The starting design is a 70-residue minibinder that lays its third strand alongside a strand of its target, phytanoyl-CoA dioxygenase from Actinomycetes.

Target sequence: MTAAALARPVRAMLGRDVCVENSFLIIKWPGAEFVVPPHQDGIDDRIELDPARAVSCWVAISDADATSGCLEVVVGSHARYLPFEPESVAGQPGRGRGLTIAHEYVTRMVFDPVPLTAGQAVLFDVRLVHRSHSNTGPMPRIGLNIRYTTPDGFRRGTPTGRSGWMPLALP

Starting design: MRELIKKILGNDVILTDDHFKVIDKKVSTMIKDKGYKFIDLEWDRKNRYLYIYFENDLDEDDKIIFPLNL

The predicted pose of the binder on its target:
């Protein structure tokens, strides 16, 4: 895990009590339909995070570009949480959890790709709107997703990670 | 690991050798190179996600998610 390399910047943002709320690797297979619809990491049907007490991270384990389904973001979209809804494409393969920002807001958005080479990472506000398309390239695209919070970082819900709240280890 | 994965997936998804090579490499990296312990497999049939859960000596959660809408 690259948690040790991220500990200093994350603690600088959130303080020494910061924990990993959730962490997972995810693979987009070549040629398989897997779309992550527009969403904000800090809110869904189970949780809402205080954006002053949380930060999201995405680490490129493999190269990620527009062909392989890199992140695409809406610059400046971190001002508030937006309404979300089930996708109208329920039952179609490759739609993950099936929750998306409400259509009326998405139609006004401009998504900019965030290509990363393996080993690069982005830290972003949990209100930042982002998505990713399917991988149409020849290689698996592998990303590490980490959501950091302080213990008092939940407005609604509880940690969704398997072990709950885990303090960041000092390097 | 392949046999555990084949068992939990049953007939829902048939993985190729190339899929297993990627999965095996990532699992081996977690266990051998990063010191994690394998804990459990979970097949979310509704969302078609295979989860592999790991834990290290620091009790940090980690997992790998394989979307299998192949």
């Amino acid at each position: 895990m690259t948690a040790a390399a991220l500990a200093r910047p994350v603690r600088a943002m959130l303080g020494r009590d910061v924990c990993v709320e959730n962490s997972f690797l995810i693979i987009k297979w070549p040629g398989a339909e897997f779309v992550v619809p527009p969403h904000q990491d800090g809110i869904d049907d189970r949780i809402e995070l205080d954006p002053a007490r949380a930060v999201s991270c995405w680490v490129a384990i493999s190269d990620a570009d527009a062909t392989s389904g890199c992140l695409e973001v809406v610059v400046g979209s971190h001002a508030r949480y937006l309404p979300f809804e089930p996708e109208s494409v329920a039952g179609q393969p490759g739609r993950g959890r099936g929750l998306t920002i409400a259509h009326e807001y998405v139609t006004r958005m401009v998504f900019d790709p965030v290509p990363l080479t393996a080993g690069q990472a982005v830290l972003f506000d949990v209100r930042l709107v982002h998505r990713s398309h399917s991988n149409t390239g020849p290689m698996p695209r592998i990303g590490l997703n980490i959501r950091y919070t302080t213990p008092d970082g939940f407005r609604r819900g509880t940690p969704t990670g398997r072990s709950g709240w885990m303090p960041l280890a000092l390097p | 690991m392949r046999e555990l994965i084949k068992k939990i997936l049953g007939n829902d998804v048939i993985l190729t050798d190339d899929h297993f090579k990627v999965i095996d490499k990532k699992v081996s990296t977690m266990i051998k190179d990063k010191g994690y312990k394998f804990i459990d497999l979970e097949w979310d049939r509704k969302n078609r996600y295979l989860y592999i859960y790991f834990e290290n000596d620091l009790d940090e959660d980690d997992k790998i998610i394989f979307p299998l809408n192949l």

Binder Lys63 and Ile65 form backbone hydrogen bonds with target Leu25 and Ile27. Beside this pairing, the binder's second helix brings His19, Val22 and Ile23 against target Trp29, while binder Tyr49 and Pro67 rest on target Phe34. All structures and outcomes here are computed from models of the interface, not measured. Each candidate is made from the best design so far, the incumbent, and compared with it.

The first candidate carries D59Y, in the third strand, where binder Asp59 only grazes target Met166. For this variant, the interface is predicted to bind worse. The model cannot place it confidently, and so faint an original contact does not explain the loss.

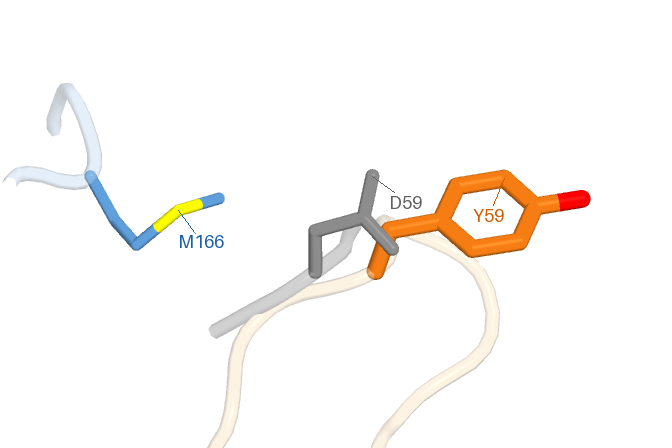
D59Y laid onto the incumbent's pose near target Met166, with the old side chain gray, the new one orange and the target's residues blue. In every panel, a dashed line is a polar contact in that particular model; some don't hold up in repeat predictions, and the text doesn't count them.

The next candidate combines K34F, D61K and F66I. Binder Lys34, in the second helix, has no steady partner; in the third strand, Asp61 brushes target Ser23 and Met166, and Phe66 lies against target Ile27 and Trp29. The model expects binding to rise, and all three edits enter the incumbent. Binder Phe34 now meets target Met1, Lys61 reaches target Arg162, and Ile66 keeps target Trp29. Binder Asp62 also gains a hydrogen bond to target Ser23. The added nonpolar contact may help, but no edit can be credited alone.

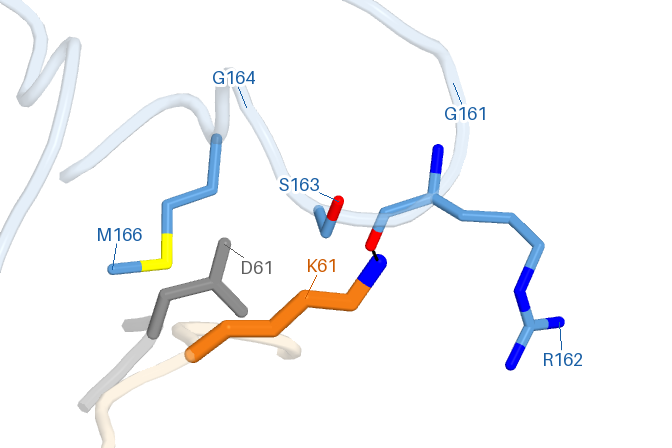
D61K near target Arg162, Ser163 and Met166.

I65Q alters binder Ile65, whose side chain sits against target Phe24 and Ile26 in the middle of the paired strand. Against the incumbent, it ranks far lower for predicted binding. No reliable pose emerges. A polar amide probably pays to shed water here and finds no hydrogen-bond partner among those nonpolar side chains.

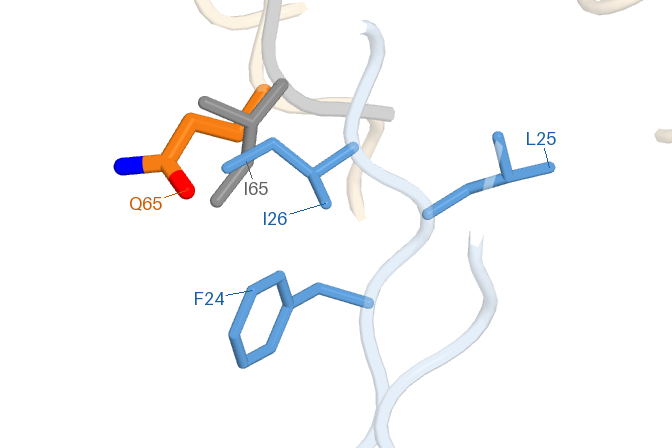
I65Q beside target Phe24, Leu25 and Ile26.

Y49W comes with L70G. Binder Tyr49, in the second strand, touches target Phe34 and Gly94 and hydrogen-bonds to the backbone of target Arg95, while the binder's terminal Leu70 leans on target Trp29. The modelled interface binds far worse. Binder Trp49 touches target Phe34 and Gly96 without the hydrogen bond, and Gly70 has no steady contact. Uncovering part of target Trp29 is a plausible cost, though the larger ring could share the blame.

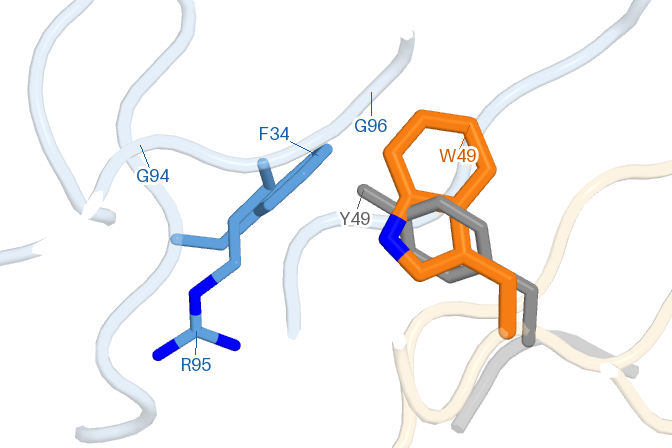
Y49W with target Phe34, Gly94, Arg95 and Gly96.

W43Y and K63E change binder Trp43, a first-strand residue with no lasting target contact, and Lys63, which hydrogen-bonds to target Asn22 and the backbone of target Ser23. The model expects binding to roughly hold, and the incumbent stays. Binder Tyr43 remains out of contact. Binder Glu63 loses both bonds but still rests on target Phe24 and pairs with target Leu25, suggesting that backbone and packing matter more here than charge.

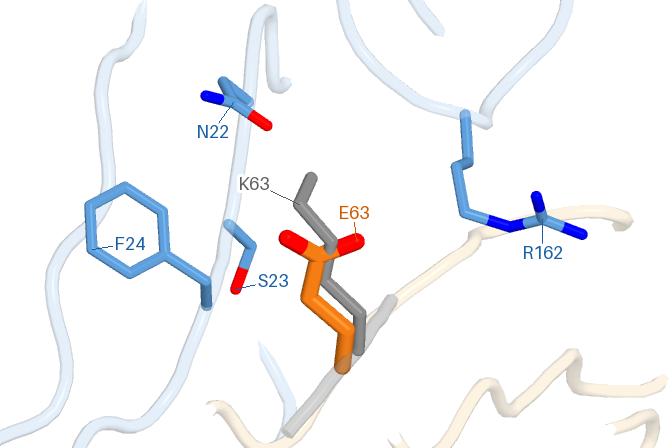
K63E among target Asn22, Ser23, Phe24 and Arg162.

H19Y and I23L replace two residues of the binder's second helix that both press on target Trp29. This candidate ranks far below the incumbent for predicted binding, and its placement is uncertain. The fit around the indole may be sensitive to a larger ring or a shifted branch, but the edits are not separated.

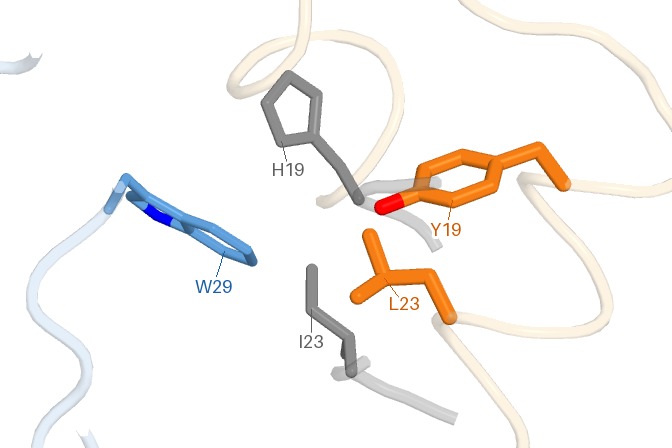
H19Y and I23L laid onto the incumbent's pose around target Trp29.

Y49N and P67L both affect neighbors of target Phe34. Binder Tyr49 also reaches target Gly94 and Arg95, while Pro67 touches target Ile26 and makes a backbone hydrogen bond to target Trp29. The interface is predicted to bind far worse, with no dependable pose. Losing proline's rigidity could loosen the end of the strand, and asparagine offers little nonpolar surface; either may contribute.

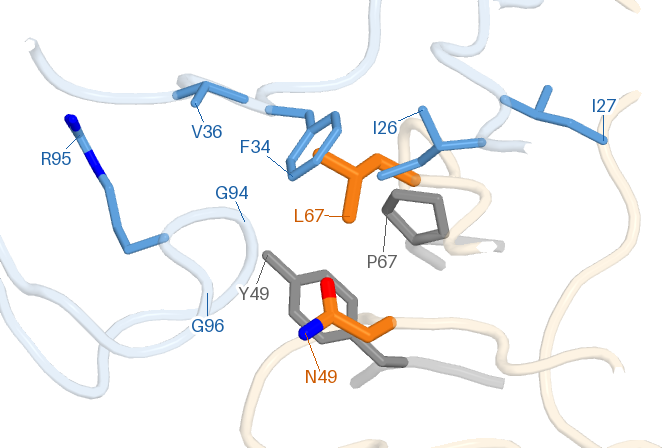
P67L and Y49N laid onto the incumbent's pose near target Ile26, Ile27, Phe34 and Arg95.

E60I and K63P both fall in the third strand, where binder Glu60 contacts target Leu168 and Lys63 pairs with target Leu25. The model expects binding to fall sharply and settles on no clear arrangement. Proline lacks a backbone amide hydrogen and fits poorly in a paired strand, which makes it a likely cause, although E60I is not cleared.

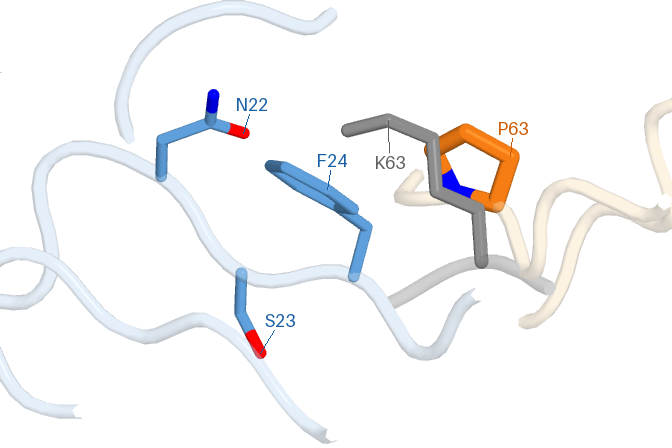
K63P laid onto the incumbent's pose beside target Asn22, Ser23 and Phe24.

I23F and E60L replace binder Ile23, against target Trp29, and binder Glu60, against target Leu168. Compared with the incumbent, the candidate ranks far lower for computed binding. Its contacts cannot be read with confidence. Phenylalanine may crowd the indole, or position 60 may be a poor place for a hydrophobic residue.

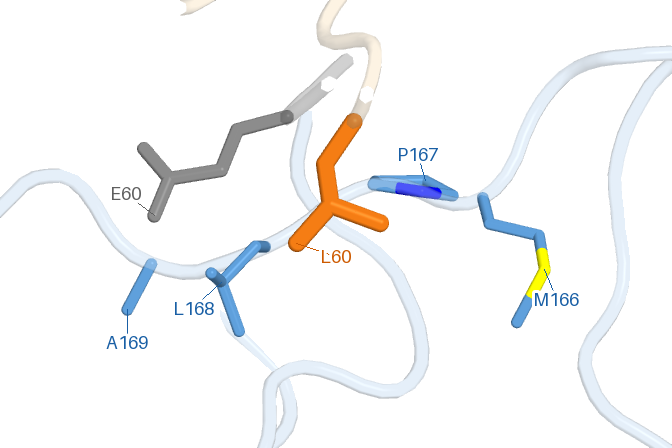
E60L near target Met166, Pro167, Leu168 and Ala169.

I65Q returns alongside N69W. Binder Ile65 lies on target Phe24 and Ile26, and Asn69, in the binder's tail, touches target Pro93. The modelled interface binds far worse and has no trustworthy pose. Since I65Q alone causes a large predicted loss, this says little about the tryptophan.

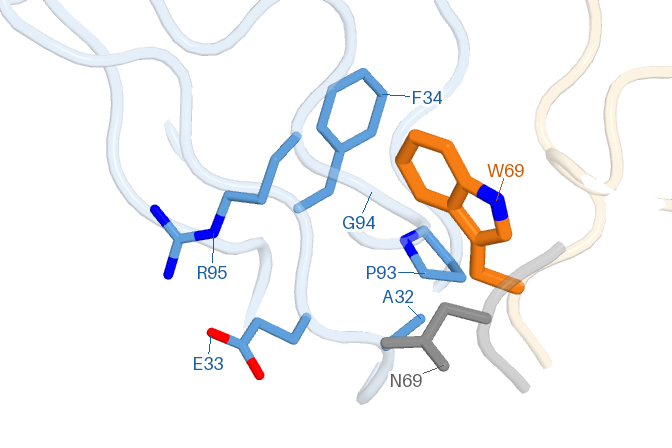
N69W near target Glu33, Phe34 and Pro93.

I23M changes only binder Ile23, the helix residue resting on target Trp29. The model expects binding to drop steeply and cannot position the binder reliably. Together with the leucine and phenylalanine candidates, this suggests that hydrophobicity is not enough, and that the site prefers isoleucine's compact, beta-branched shape.

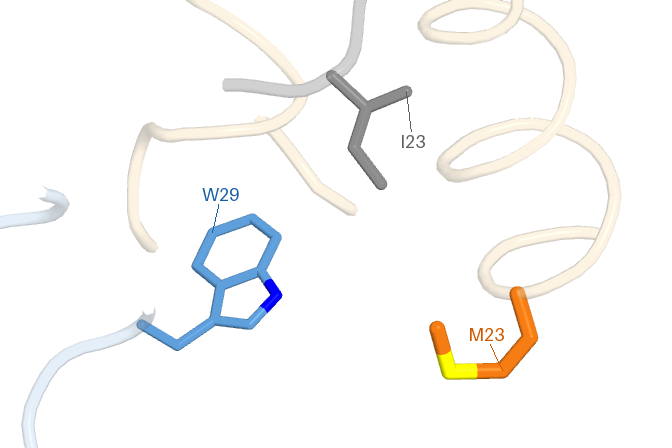
I23M laid onto the incumbent's pose beside target Trp29.

R48P edits a binder loop where Arg48 makes no steady contact with the target. It ranks above the incumbent for predicted binding and takes its place. Binder Pro48 has no steady contact either, but Pro67 trades packing against target Ile26 for target Ile27 and Trp29. The benefit appears indirect, perhaps from a stiffer loop ahead of the second strand.

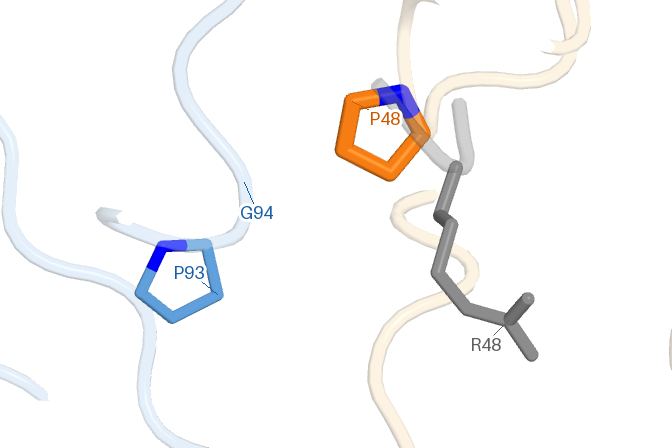
R48P with target Pro93 and Gly94.

Y49I removes the ring of binder Tyr49, which in this incumbent rests on target Phe34. The interface is predicted to bind about as well, and the edit is not kept. Binder Ile49 only skims target Phe34, and the pose shifts, parting binder Pro67's packing from target Trp29 and costing binder Lys63 a hydrogen bond to target Ser23. An aromatic ring at position 49 seems dispensable.

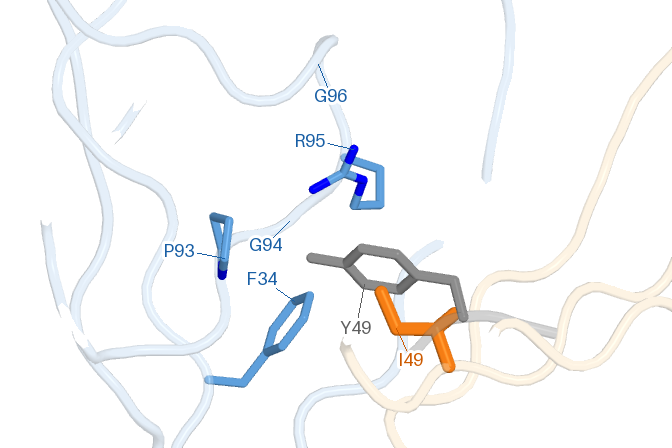
Y49I with target Phe34 and the stretch from Pro93 to Gly96.

Y36K and I65V pair an edit at binder Tyr36, a loop residue with no steady target contact, with a shortening of Ile65 over target Phe24 and Ile26. The candidate ranks below the incumbent for predicted binding. Binder Val65 keeps the same partners and backbone bonds, but binder Asp62 and Lys63 each lose a contact with target Ser23. Valine may fill the site less well, though an effect of Y36K cannot be excluded.

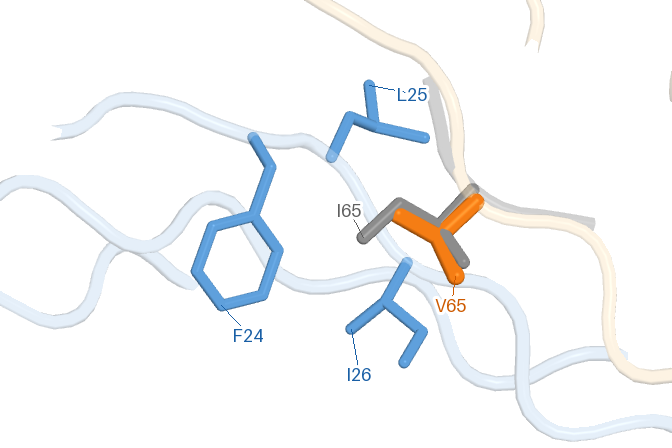
I65V against target Phe24, Leu25 and Ile26.

D62A removes the carboxylate of binder Asp62, which hydrogen-bonds to target Ser23 and the backbone of target Phe24. The model expects binding to fall a long way. Binder Ala62 hardly reaches target Ser23, the pose shifts, and binder Lys63 loses its bonds to target Asn22 and Ser23. In this incumbent, the aspartate probably anchors that end of the strand.

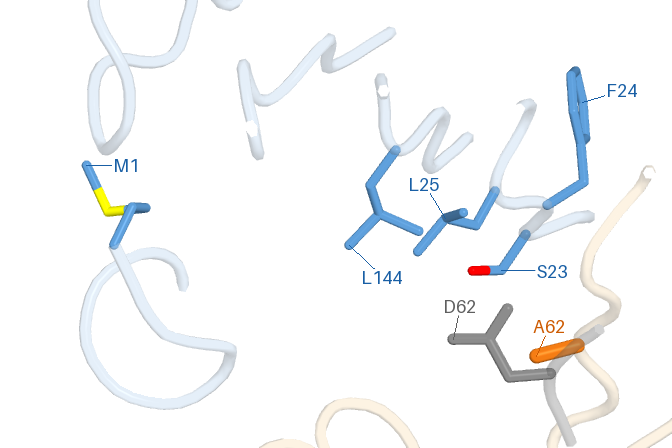
D62A near target Ser23, Phe24 and Leu25.

K26G and D59G remove two binder side chains: Lys26, in the second helix, lies against target Ile142, and Asp59 grazes target Met166. The interface is predicted to bind far better, and both edits are carried forward. Binder Gly26 and Gly59 only brush target Leu25 and Arg162, respectively, but the pose shifts. Binder Val22 gains target Ile27 and Ile142, and binder Lys25 gains target Ile61, while Lys63 gives up hydrogen bonds to target Asn22 and Ser23. Removing the long lysine may let the helix settle closer to this hydrophobic surface, though neither edit is tested alone.

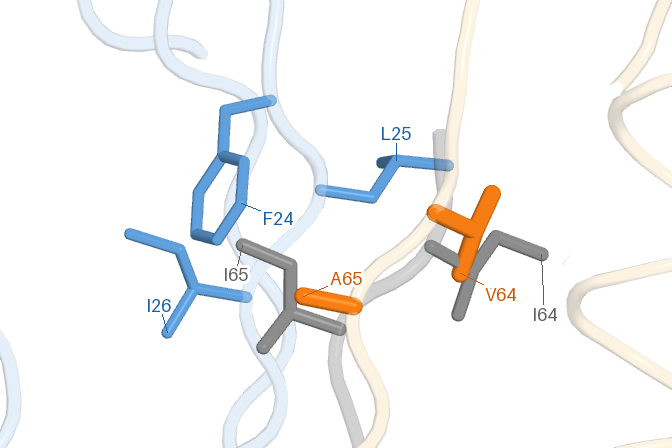
K26G with target Leu25, Ile61 and Ile142.

Y49I and D62A now come together, with binder Tyr49 resting on target Phe34 and Asp62 hydrogen-bonded to target Ser23. The candidate ranks higher than the incumbent for predicted binding, and both edits are kept. Binder Ile49 lightly touches target Phe34, Ala62 sits against target Ser23, and Glu60 gains target Cys19. Earlier, Y49I alone changes little and D62A alone is very costly. The shifted pose may no longer need the aspartate, but the contacts do not establish why the pair helps.

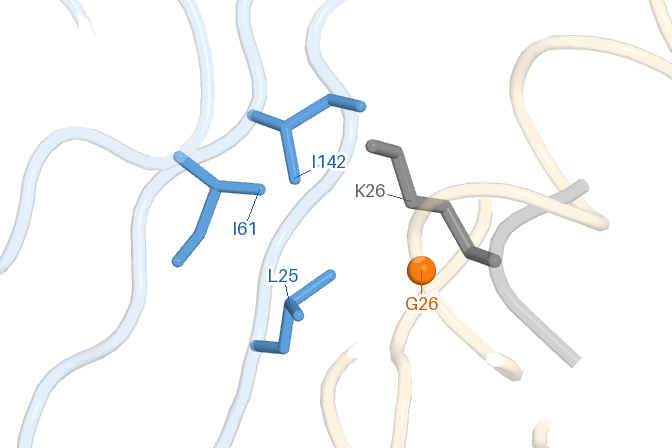

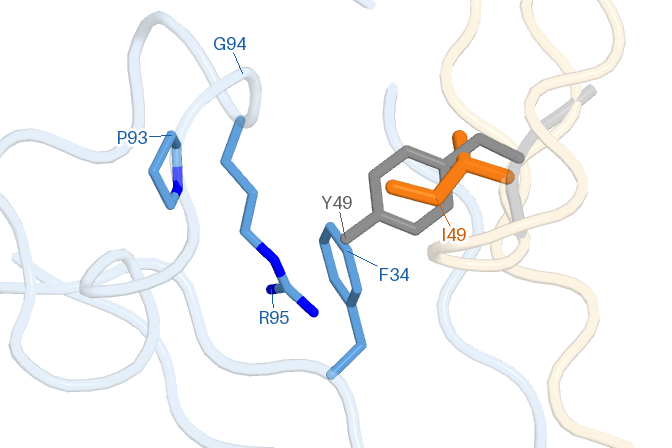

Y49I beside target Phe34, Pro93, Gly94 and Arg95.

That candidate is the best overall, carrying K26G, K34F, R48P, Y49I, D59G, D61K, D62A and F66I. It ranks far above the start for predicted binding, and its interface is modelled with confidence.

Final design: MRELIKKILGNDVILTDDHFKVIDKGVSTMIKDFGYKFIDLEWDRKNPILYIYFENDLGEKAKIIIPLNL

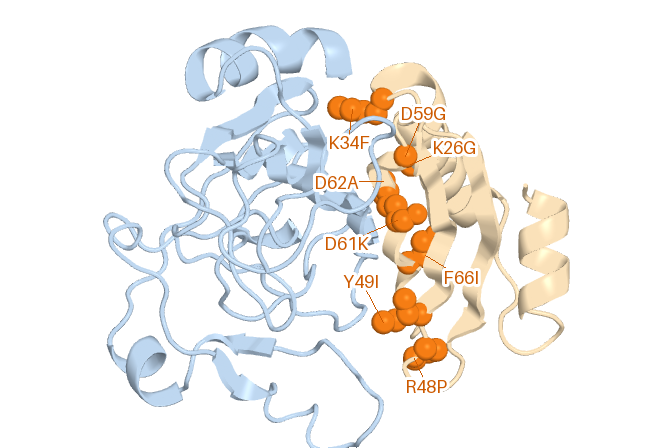
The whole final complex, with the target pale blue, the binder pale orange and the side chains that differ from the start as orange spheres.

The predictions favor a binder that pairs a strand with the target's and covers the nonpolar surface on either side. Binder positions 63 and 65 supply the backbone bonds to target Ser23, Leu25 and Ile27. Position 65 does best as isoleucine: glutamine is very costly, and candidates with smaller residues also lose. Position 63 accepts either charge, but proline is best avoided.

Around target Trp29, the favored arrangement is binder His19, Val22, Ile23, Ile66 and Leu70, with a backbone hydrogen bond from Pro67. Every candidate replacing Ile23 fares far worse, as do the paired edits that remove His19, Pro67 or Leu70. Further along the helix, the best model has glycine at binder position 26, with binder Lys25, Thr29 and Met30 covering target Leu25, Ile61, Ile142 and Leu144. Binder Phe34 extends that cover to target Met1, Leu6 and Ile146.

At the edges, the predictions favor proline at binder position 48 and tolerate isoleucine at 49, but disfavor tyrosine at 59. Position 62 depends on its surroundings, so a polar anchor there is worth reassessing whenever the pose moves.